Researcher: How does an antibody hold a surface crowded with acidic side chains, with only small hydrophobic patches between them? That is the problem at this site on an RNA-binding protein from unclassified Candidatus Bathyarchaeota.

The target sequence is: MAGEKPTVWIGKSGAAASTMNEIKRQLKAQGRVKIRVLRSALHERDMDEIASQVAEETSSSIIEVRGHTFILHKPKEPKKGL

The starting antibody Fv, numbered sequentially along each chain, is: VH: EVQLVQSGAEVKKPGASVKVSCKASGYDITTHPIYWVRQAPGQGLEWIGEILPLTGKANFNEKFKSRATLTVDTSTSTAYLELSSLRSEDTAVYYCARRYGDGYWGQGTLVTVSS VL: DIQMTQSPSSLSASVGDRVTITCKASQNIDTLVAWFQQKPGKAPKGLIRSASTLESGVPSRFSGSGSGTDFTLTISSLQPEDFATYYCQQYGRKPLTFGQGTKVEIK

Here is the predicted structure of the unmutated complex.
């Protein structure tokens, strides 16, 4: 456990647009977000699959996957281009 | 800068195995999924699978699941694709990529399978 | 598996033309579509993610739209360097799947 409580939950519908926007908002504001994945979201997809998809959508780094939670961090590294 | 540098071209006989390496530099390999895609000559792109280096867990296109292995050596920042029981239709350029489309792709590795 | 069907398979256009490429998913994938450009002998290059988000460094003449099953890549004013093959890719469900490609030829 990273010593912080989840602030976003992903349920049966997966990461809907509103959930994704909240993740982006927290990444912008705090540089990180801890996400809990409800069991209902795990029947067809596993933790690594969900974490990877959300990280891709938010252009963020995965720094922990633990039980039914994962933590994203917004990297400072420049992307290709400017 | 982020770079993914792949191992050189391979020529294999049917039934053999090939192991393609993908060395990452310019970032911590554990922070992003690595996925593998191939392209047969004159054909489109086909996803083979992906690995999350942080956990070591791989997910595969079912087409390849019985013959493909994805691994990462985090100490050398290198991802590997091993494909066994090669057939002539496995002839393709194999690419590694950092998961989302920011242009961080390896240069490709041509694997030719012929008698 | 989710099938991605691109239209057209190829097209010829003049510099300055507006080019539209479409991609249809066999089932709803929300906005989880990326677009790639590939020039002969080169690895693909990411252009668009999340159906409409332009990747860093990609010229503003490229744009994407759509949600659900119908997606479009638009090049507002075709340039000589845009000669390439374009692929859509869904990443909403495994296996990840690509469209068959659209070859854009400059007249």
């Amino acid at each position: 456990m990273a010593g912080e409580k989840p602030t976003v939950w992903i349920g049966k519908s997966g990461a809907a647009a509103s959930t994704m926007n909240e993740i982006k908002r927290q990444l912008k504001a705090q540089g990180r977000v801890k996400i809990r994945v409800l069991r209902s979201a795990l029947h067809e997809r596993d933790m690594d699959e969900i974490a990877s998809q959300v990280a891709e959508e938010t252009s963020s780094s995965i720094i922990e996957v633990r039980g039914h939670t994962f933590i994203l961090h917004k990297p400072k590294e420049p992307k290709k281009g400017l | 800068e982020v770079q993914l540098v792949q191992s050189g071209a391979e020529v294999k006989k049917p039934g053999a195995s090939v192991k393609v390496s993908c060395k990452a530099s310019g970032y911590d390999i554990t922070t992003h999924p690595i996925y593998w895609v191939r392209q047969a000559p004159g054909q489109g792109l086909e996803w083979i699978g992906e690995i999350l280096p942080l956990t070591g867990k791989a997910n595969f296109n079912e087409k390849f699941k019985s013959r493909a292995t994805l691994t990462v050596d985090t100490s050398t920042s290198t991802a590997y694709l091993e494909l066994s029981s090669l057939r002539s239709e496995d002839t393709a350029v194999y690419y590694c990529a950092r998961r989302y489309g920011d242009g961080y792709w390896g240069q490709g590795t041509l694997v030719t399978v012929s008698s | 598996d989710i099938q991605m069907t691109q239209s057209p398979s190829s097209l010829s256009a003049s510099v300055g033309d507006r080019v539209t490429i479409t991609c249809k998913a066999s089932q709803n994938i929300d906005t989880l579509v990326a677009w790639f450009q590939q020039k002969p002998g080169k690895a693909p290059k990411g252009l668009i993610r999340s159906a409409s988000t332009l990747e860093s460094g990609v010229p503003s003449r490229f744009s994407g739209s759509g949600s659900g099953t119908d997606f479009t890549l638009t090049i507002s004013s075709l340039q000589p360097e845009d000669f390439a093959t374009y692929y859509c890719q869904q990443y909403g469900r495994k296996p990840l799947t690509f469209g068959q490609g659209t070859k854009v030829e400059i007249k």

Modeller: Burying carboxylates costs them their water, so a binder must offer polar partners in return. All structures here are computed, and each replacement's effect is judged from a predicted interface score, not measured.

Researcher: What happens with heavy-chain H32S in CDR-H1 and G103E in CDR-H3?

Modeller: Predicted binding is reduced. Heavy-chain H32 rests against target S61, whereas heavy-chain G103 has no steady contact. The variant cannot be placed reliably, so its contacts are unknown. The starting design remains the parent, the best design so far.

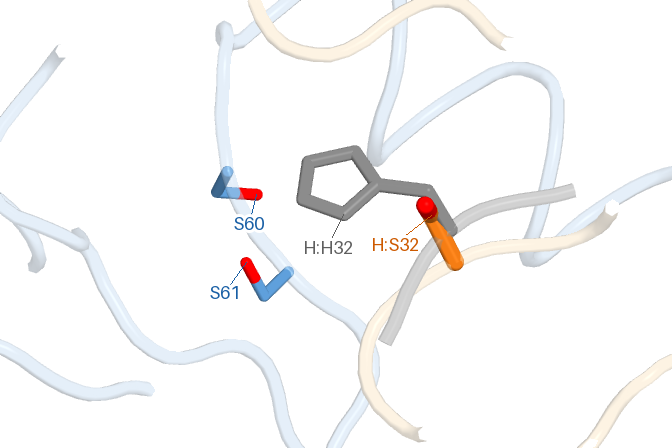
Heavy-chain H32S near target S60 and S61, with the old side chain gray, the new one orange and target residues blue. Here and below, any dashes link polar atoms that lie close in one sampled model; the description keeps to bonds found in a majority of the models.

Researcher: And light-chain L32F in CDR-L1 with K94Y in CDR-L3?

Modeller: Predicted affinity rises, and this becomes the parent. The leucine touches only target E57, while phenylalanine spans target M20, Q53 and E57. The tyrosine keeps the lysine's contact with target E49 and adds a backbone hydrogen bond to it, and heavy-chain Y100 gains contact with target S60. Broader aromatic coverage plausibly helps, though neither replacement can be credited alone.

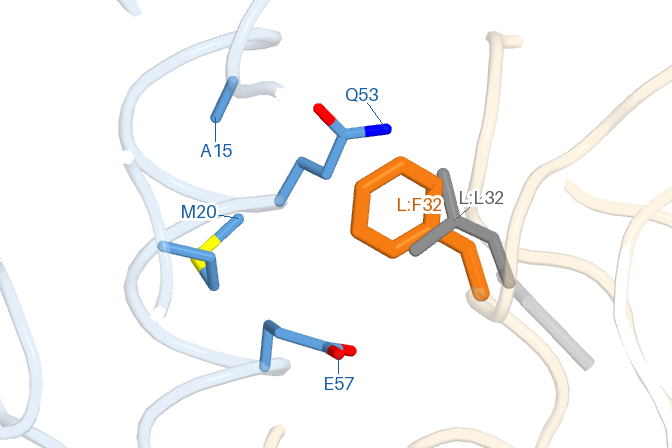
Light-chain L32F with target M20, Q53 and E57.

Researcher: What does light-chain Y94D do?

Modeller: The modelled interaction gets much weaker. The tyrosine's packing and backbone bond with target E49 give way to a carboxylate beside that glutamate, which suggests repulsion. Farther off, heavy-chain T31 and H32 lose their hold on the target strand at S61 and I62, although heavy-chain Y100 gains target S52. The tyrosine stays.

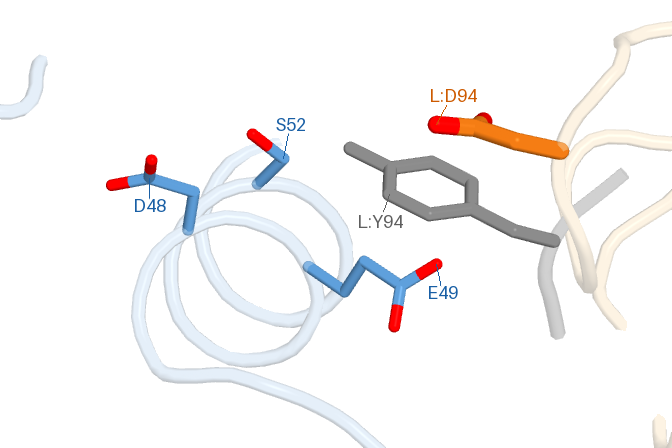
Light-chain Y94D with target D48, E49 and S52.

Researcher: How about heavy-chain L52F in CDR-H2 and Y100R in CDR-H3?

Modeller: That variant is inferior by the score, so the parent stands. Phenylalanine keeps the leucine's contacts with target D48 and I62 and adds A51 and S52, while the hydrogen bond to target D48 passes from heavy-chain T55 to N59. Arginine lies against target E56 and S59, giving up the tyrosine's contacts with target A55 and S60 and its backbone bond to E56. Adding positive charge near an acid evidently guarantees nothing.

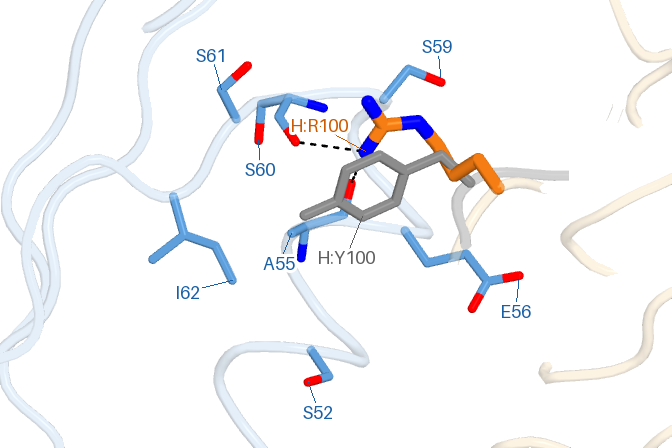
Heavy-chain Y100R with target A55, E56, S59 and S60.

Researcher: What about light-chain F32L with Y94S?

Modeller: Predicted affinity falls sharply, and neither is kept. The rings covering target M20, Q53, E57 and E49 are gone, and no dependable binding arrangement emerges. Smaller side chains probably cover this helical surface too thinly.

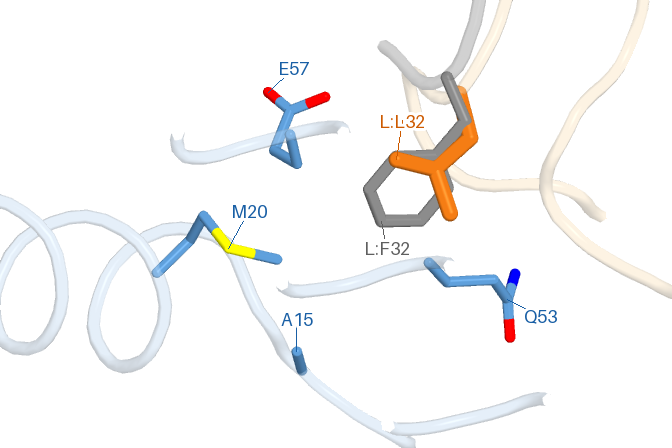
Light-chain F32L with target M20, Q53 and E57.

Researcher: And heavy-chain R99T with G101K, both in CDR-H3?

Modeller: Predicted binding is greatly reduced. In the parent, which is retained, heavy-chain R99 touches target S52 and forms a salt bridge with target E56, while the backbone of heavy-chain G101 bonds to that same glutamate. The variant's placement is uncertain, but a lysine nearby apparently cannot stand in for this arrangement, even though net charge is preserved.

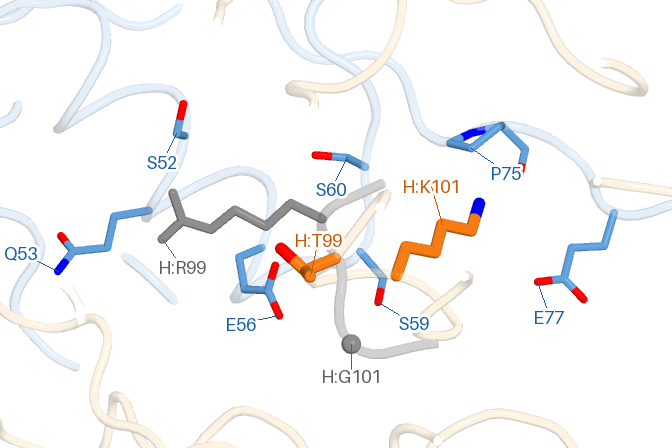
Heavy-chain R99T and G101K laid onto the parent's pose, with target S52, E56 and S59.

Researcher: What comes of light-chain G92F in CDR-L3?

Modeller: It is superior by the score and is carried forward. Glycine and phenylalanine both make a backbone hydrogen bond to target Q53, and the ring adds no steady contact. Light-chain R93 even loses its salt bridge with target E44. The contacts do not explain this gain.

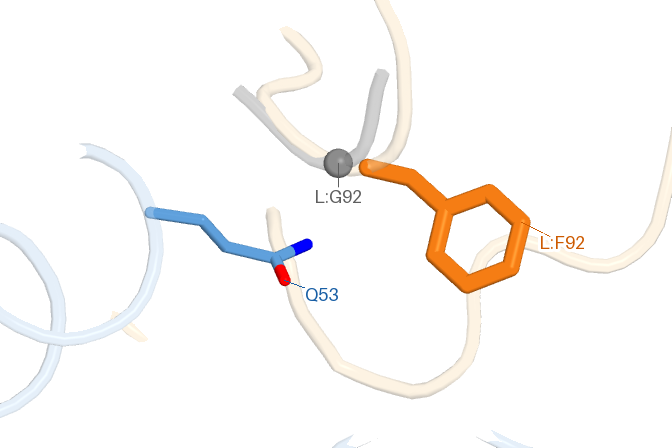
Light-chain G92F with target Q53.

Researcher: How does heavy-chain L52T fare?

Modeller: The modelled interaction becomes far weaker, so leucine stays. It lies across target D48 and I62, whereas threonine only grazes D48, and heavy-chain T55 also stops packing against that aspartate. The shorter, more polar side chain seems unable to fill the space beside the target strand.

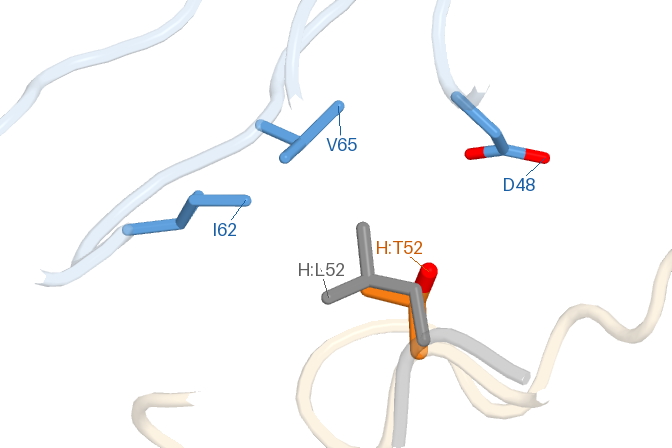
Heavy-chain L52T with target D48, I62 and V65.

Researcher: What about light-chain I29G in CDR-L1 together with F92D?

Modeller: Predicted affinity falls a long way, and both are dropped. Aspartate keeps the backbone bond to target Q53 and adds a salt bridge and backbone bond with target R45. However, heavy-chain L52 loses target I62, and heavy-chain T55 loses target D48. Light-chain position 29 has no steady target contact either way, but glycine there might loosen the loop. A new salt bridge has to be weighed against the whole interface.

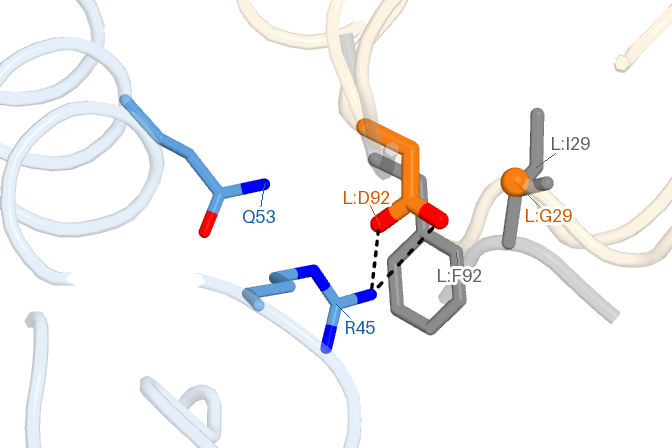
Light-chain F92D and I29G with target R45 and Q53.

Researcher: And heavy-chain Y35S in CDR-H1 with L54D in CDR-H2?

Modeller: This variant is far inferior by the score and is set aside. Heavy-chain L54 lies along target I62, I63 and E64, a stretch likely to suit aspartate poorly, being both hydrophobic and acidic. Heavy-chain Y35 has no steady target contact but may support the neighbouring loops. Without a trustworthy structure for the variant, both explanations are tentative.

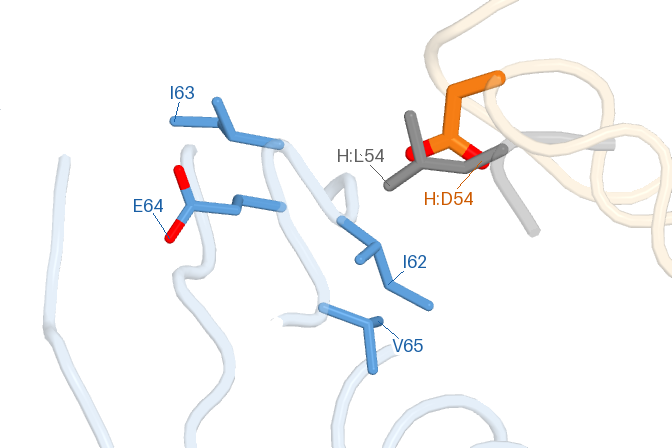
Heavy-chain L54D with target I62, I63, E64 and V65.

Researcher: What does heavy-chain T55S in CDR-H2 do?

Modeller: Predicted binding is strongly reduced, so threonine remains. It hydrogen-bonds to target D48 and nestles against D48 and V65, while serine makes no lasting contact. Both have a hydroxyl, so threonine's methyl group probably supplies packing and holds that hydroxyl in position.

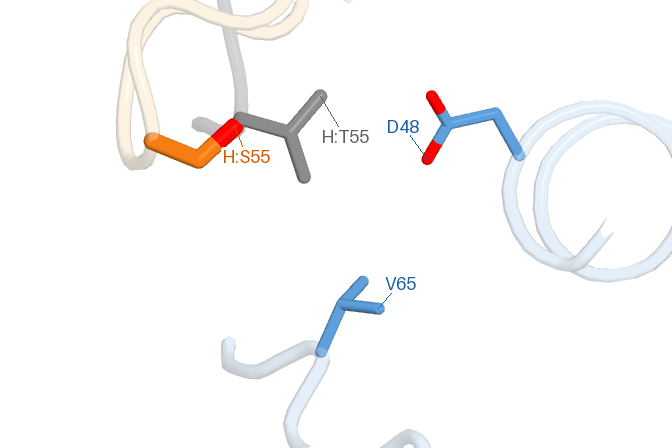
Heavy-chain T55S with target D48 and V65.

Researcher: How about light-chain F32L paired with S50A in CDR-L2?

Modeller: The modelled interaction gets much weaker, and the parent stands. Both positions serve target E57: the ring covers it, along with target M20 and Q53, and the serine hydrogen-bonds to it. Alanine lacks that hydroxyl and leucine offers less surface, which may be why the prediction settles on no clear complex.

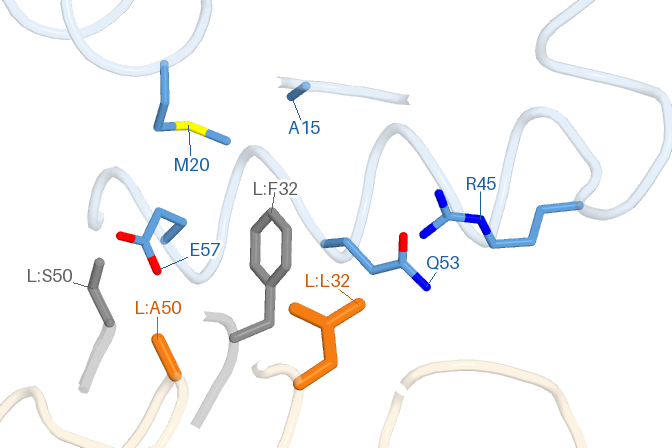
Light-chain F32L and S50A with target M20, Q53 and E57.

Researcher: And heavy-chain P33T in CDR-H1 with light-chain F32Y?

Modeller: Predicted affinity falls, and neither is adopted. Proline sits against target S52 and I62, but threonine just brushes S52. Tyrosine retains target Q53 and E57 but loses M20, perhaps because its hydroxyl suits methionine poorly. Heavy-chain K57, N59 and Y100 gain polar contacts, yet heavy-chain L52 loses its packing and T55 its hydrogen bond. The gains apparently do not cover the losses.

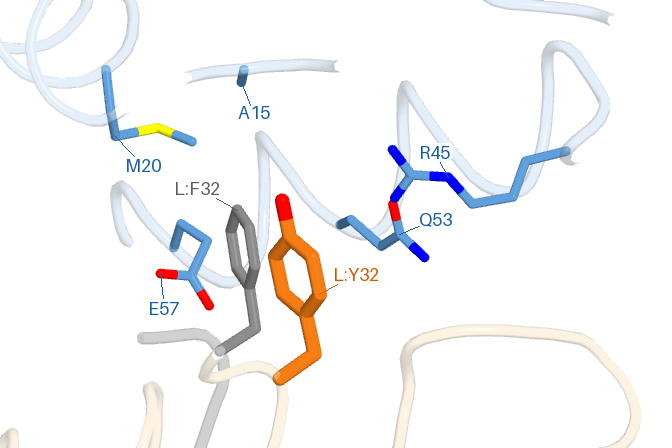
Light-chain F32Y with target M20, Q53 and E57.

Researcher: What happens with heavy-chain Y100G and light-chain T31V in CDR-L1?

Modeller: Predicted binding is greatly improved, making this the parent. The tyrosine leans on target E56 and S59, whereas glycine hydrogen-bonds to both through its backbone and pairs with the backbone of target S60. Heavy-chain H32 gains a hydrogen bond to target S61 as heavy-chain T31 stops packing there. Light-chain position 31 only skims target E57, before and after. Removing the ring plausibly lets the loop's main chain approach, although the valine's share cannot be separated.

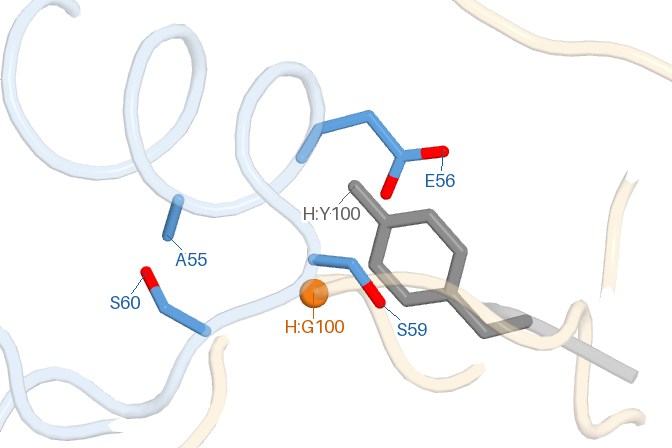
Heavy-chain Y100G, with the old binder laid onto the new pose, beside target E56, S59 and S60.

Researcher: What about light-chain F32T with the framework replacement R49Q in the same chain?

Modeller: By the score it is markedly inferior, so the parent is kept. Threonine reaches target Q53 but not M20 or E57. Glutamine removes a positive charge near target K74, but gives up the arginine's bond to the backbone of target E57 and scarcely meets target E56 and S59. Light-chain F92 gains a backbone bond to target R45, while heavy-chain L52, T55 and N59 lose contacts. Either replacement could be responsible.

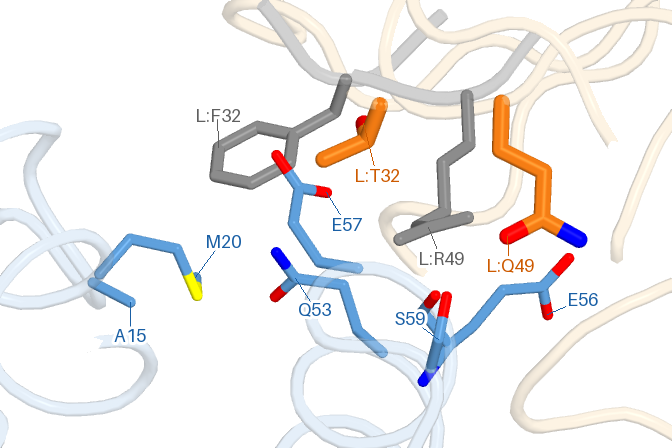
Light-chain F32T and R49Q with target M20, Q53, E56, E57 and S59.

Researcher: And heavy-chain G101N with light-chain F32D?

Modeller: Predicted affinity falls steeply, and both are discarded. The glycine has marginal contact with target E56 and S59, and asparagine only with S59. Aspartate hydrogen-bonds to target Q53, but trades the ring's packing for a negative charge beside target E57, probably a repulsive one. The binder shifts, and heavy-chain H32 and N59 and light-chain R49 lose hydrogen bonds.

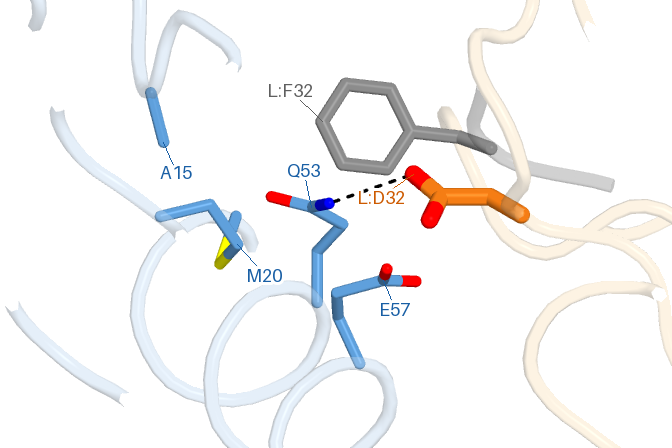
Light-chain F32D with target M20, Q53 and E57.

Researcher: Which design is best overall?

Modeller: The one carrying heavy-chain Y100G and light-chain T31V, L32F, G92F and K94Y. It is far superior to the start by the score, and its interface is predicted with confidence.

Its sequence is: VH: EVQLVQSGAEVKKPGASVKVSCKASGYDITTHPIYWVRQAPGQGLEWIGEILPLTGKANFNEKFKSRATLTVDTSTSTAYLELSSLRSEDTAVYYCARRGGDGYWGQGTLVTVSS VL: DIQMTQSPSSLSASVGDRVTITCKASQNIDVFVAWFQQKPGKAPKGLIRSASTLESGVPSRFSGSGSGTDFTLTISSLQPEDFATYYCQQYFRYPLTFGQGTKVEIK

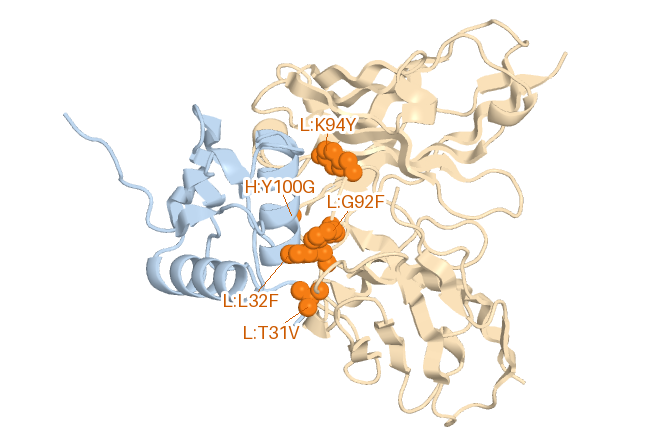
The whole final complex, with the target pale blue, the binder pale orange and side chains that differ from the start as orange spheres.

Researcher: So what does this target want from a binder?

Modeller: On the light chain, the predictions favor aromatic rings against the target's helices: phenylalanine at 32 over target M20, Q53 and E57, and tyrosine at 94 against target E49. They also favor light-chain F92, for unclear reasons, and keeping light-chain R49 and S50 as partners for target E57.

On the heavy chain, they favor nonpolar P33, L52 and L54 around target I62, and threonine at 55 against target D48 and V65. Heavy-chain R99 supplies a countercharge for target E56, and heavy-chain G100 offers backbone hydrogen bonds. Only heavy-chain 52 and 55 and light-chain 92 and 94 are changed singly, so the other preferences are less certain.

The predictions argue against placing acids near target E49, E57 or E64, shortening the side chains at heavy-chain 52 and 55 or light-chain 32, and accepting new polar contacts at the cost of the packing around target D48 and I62.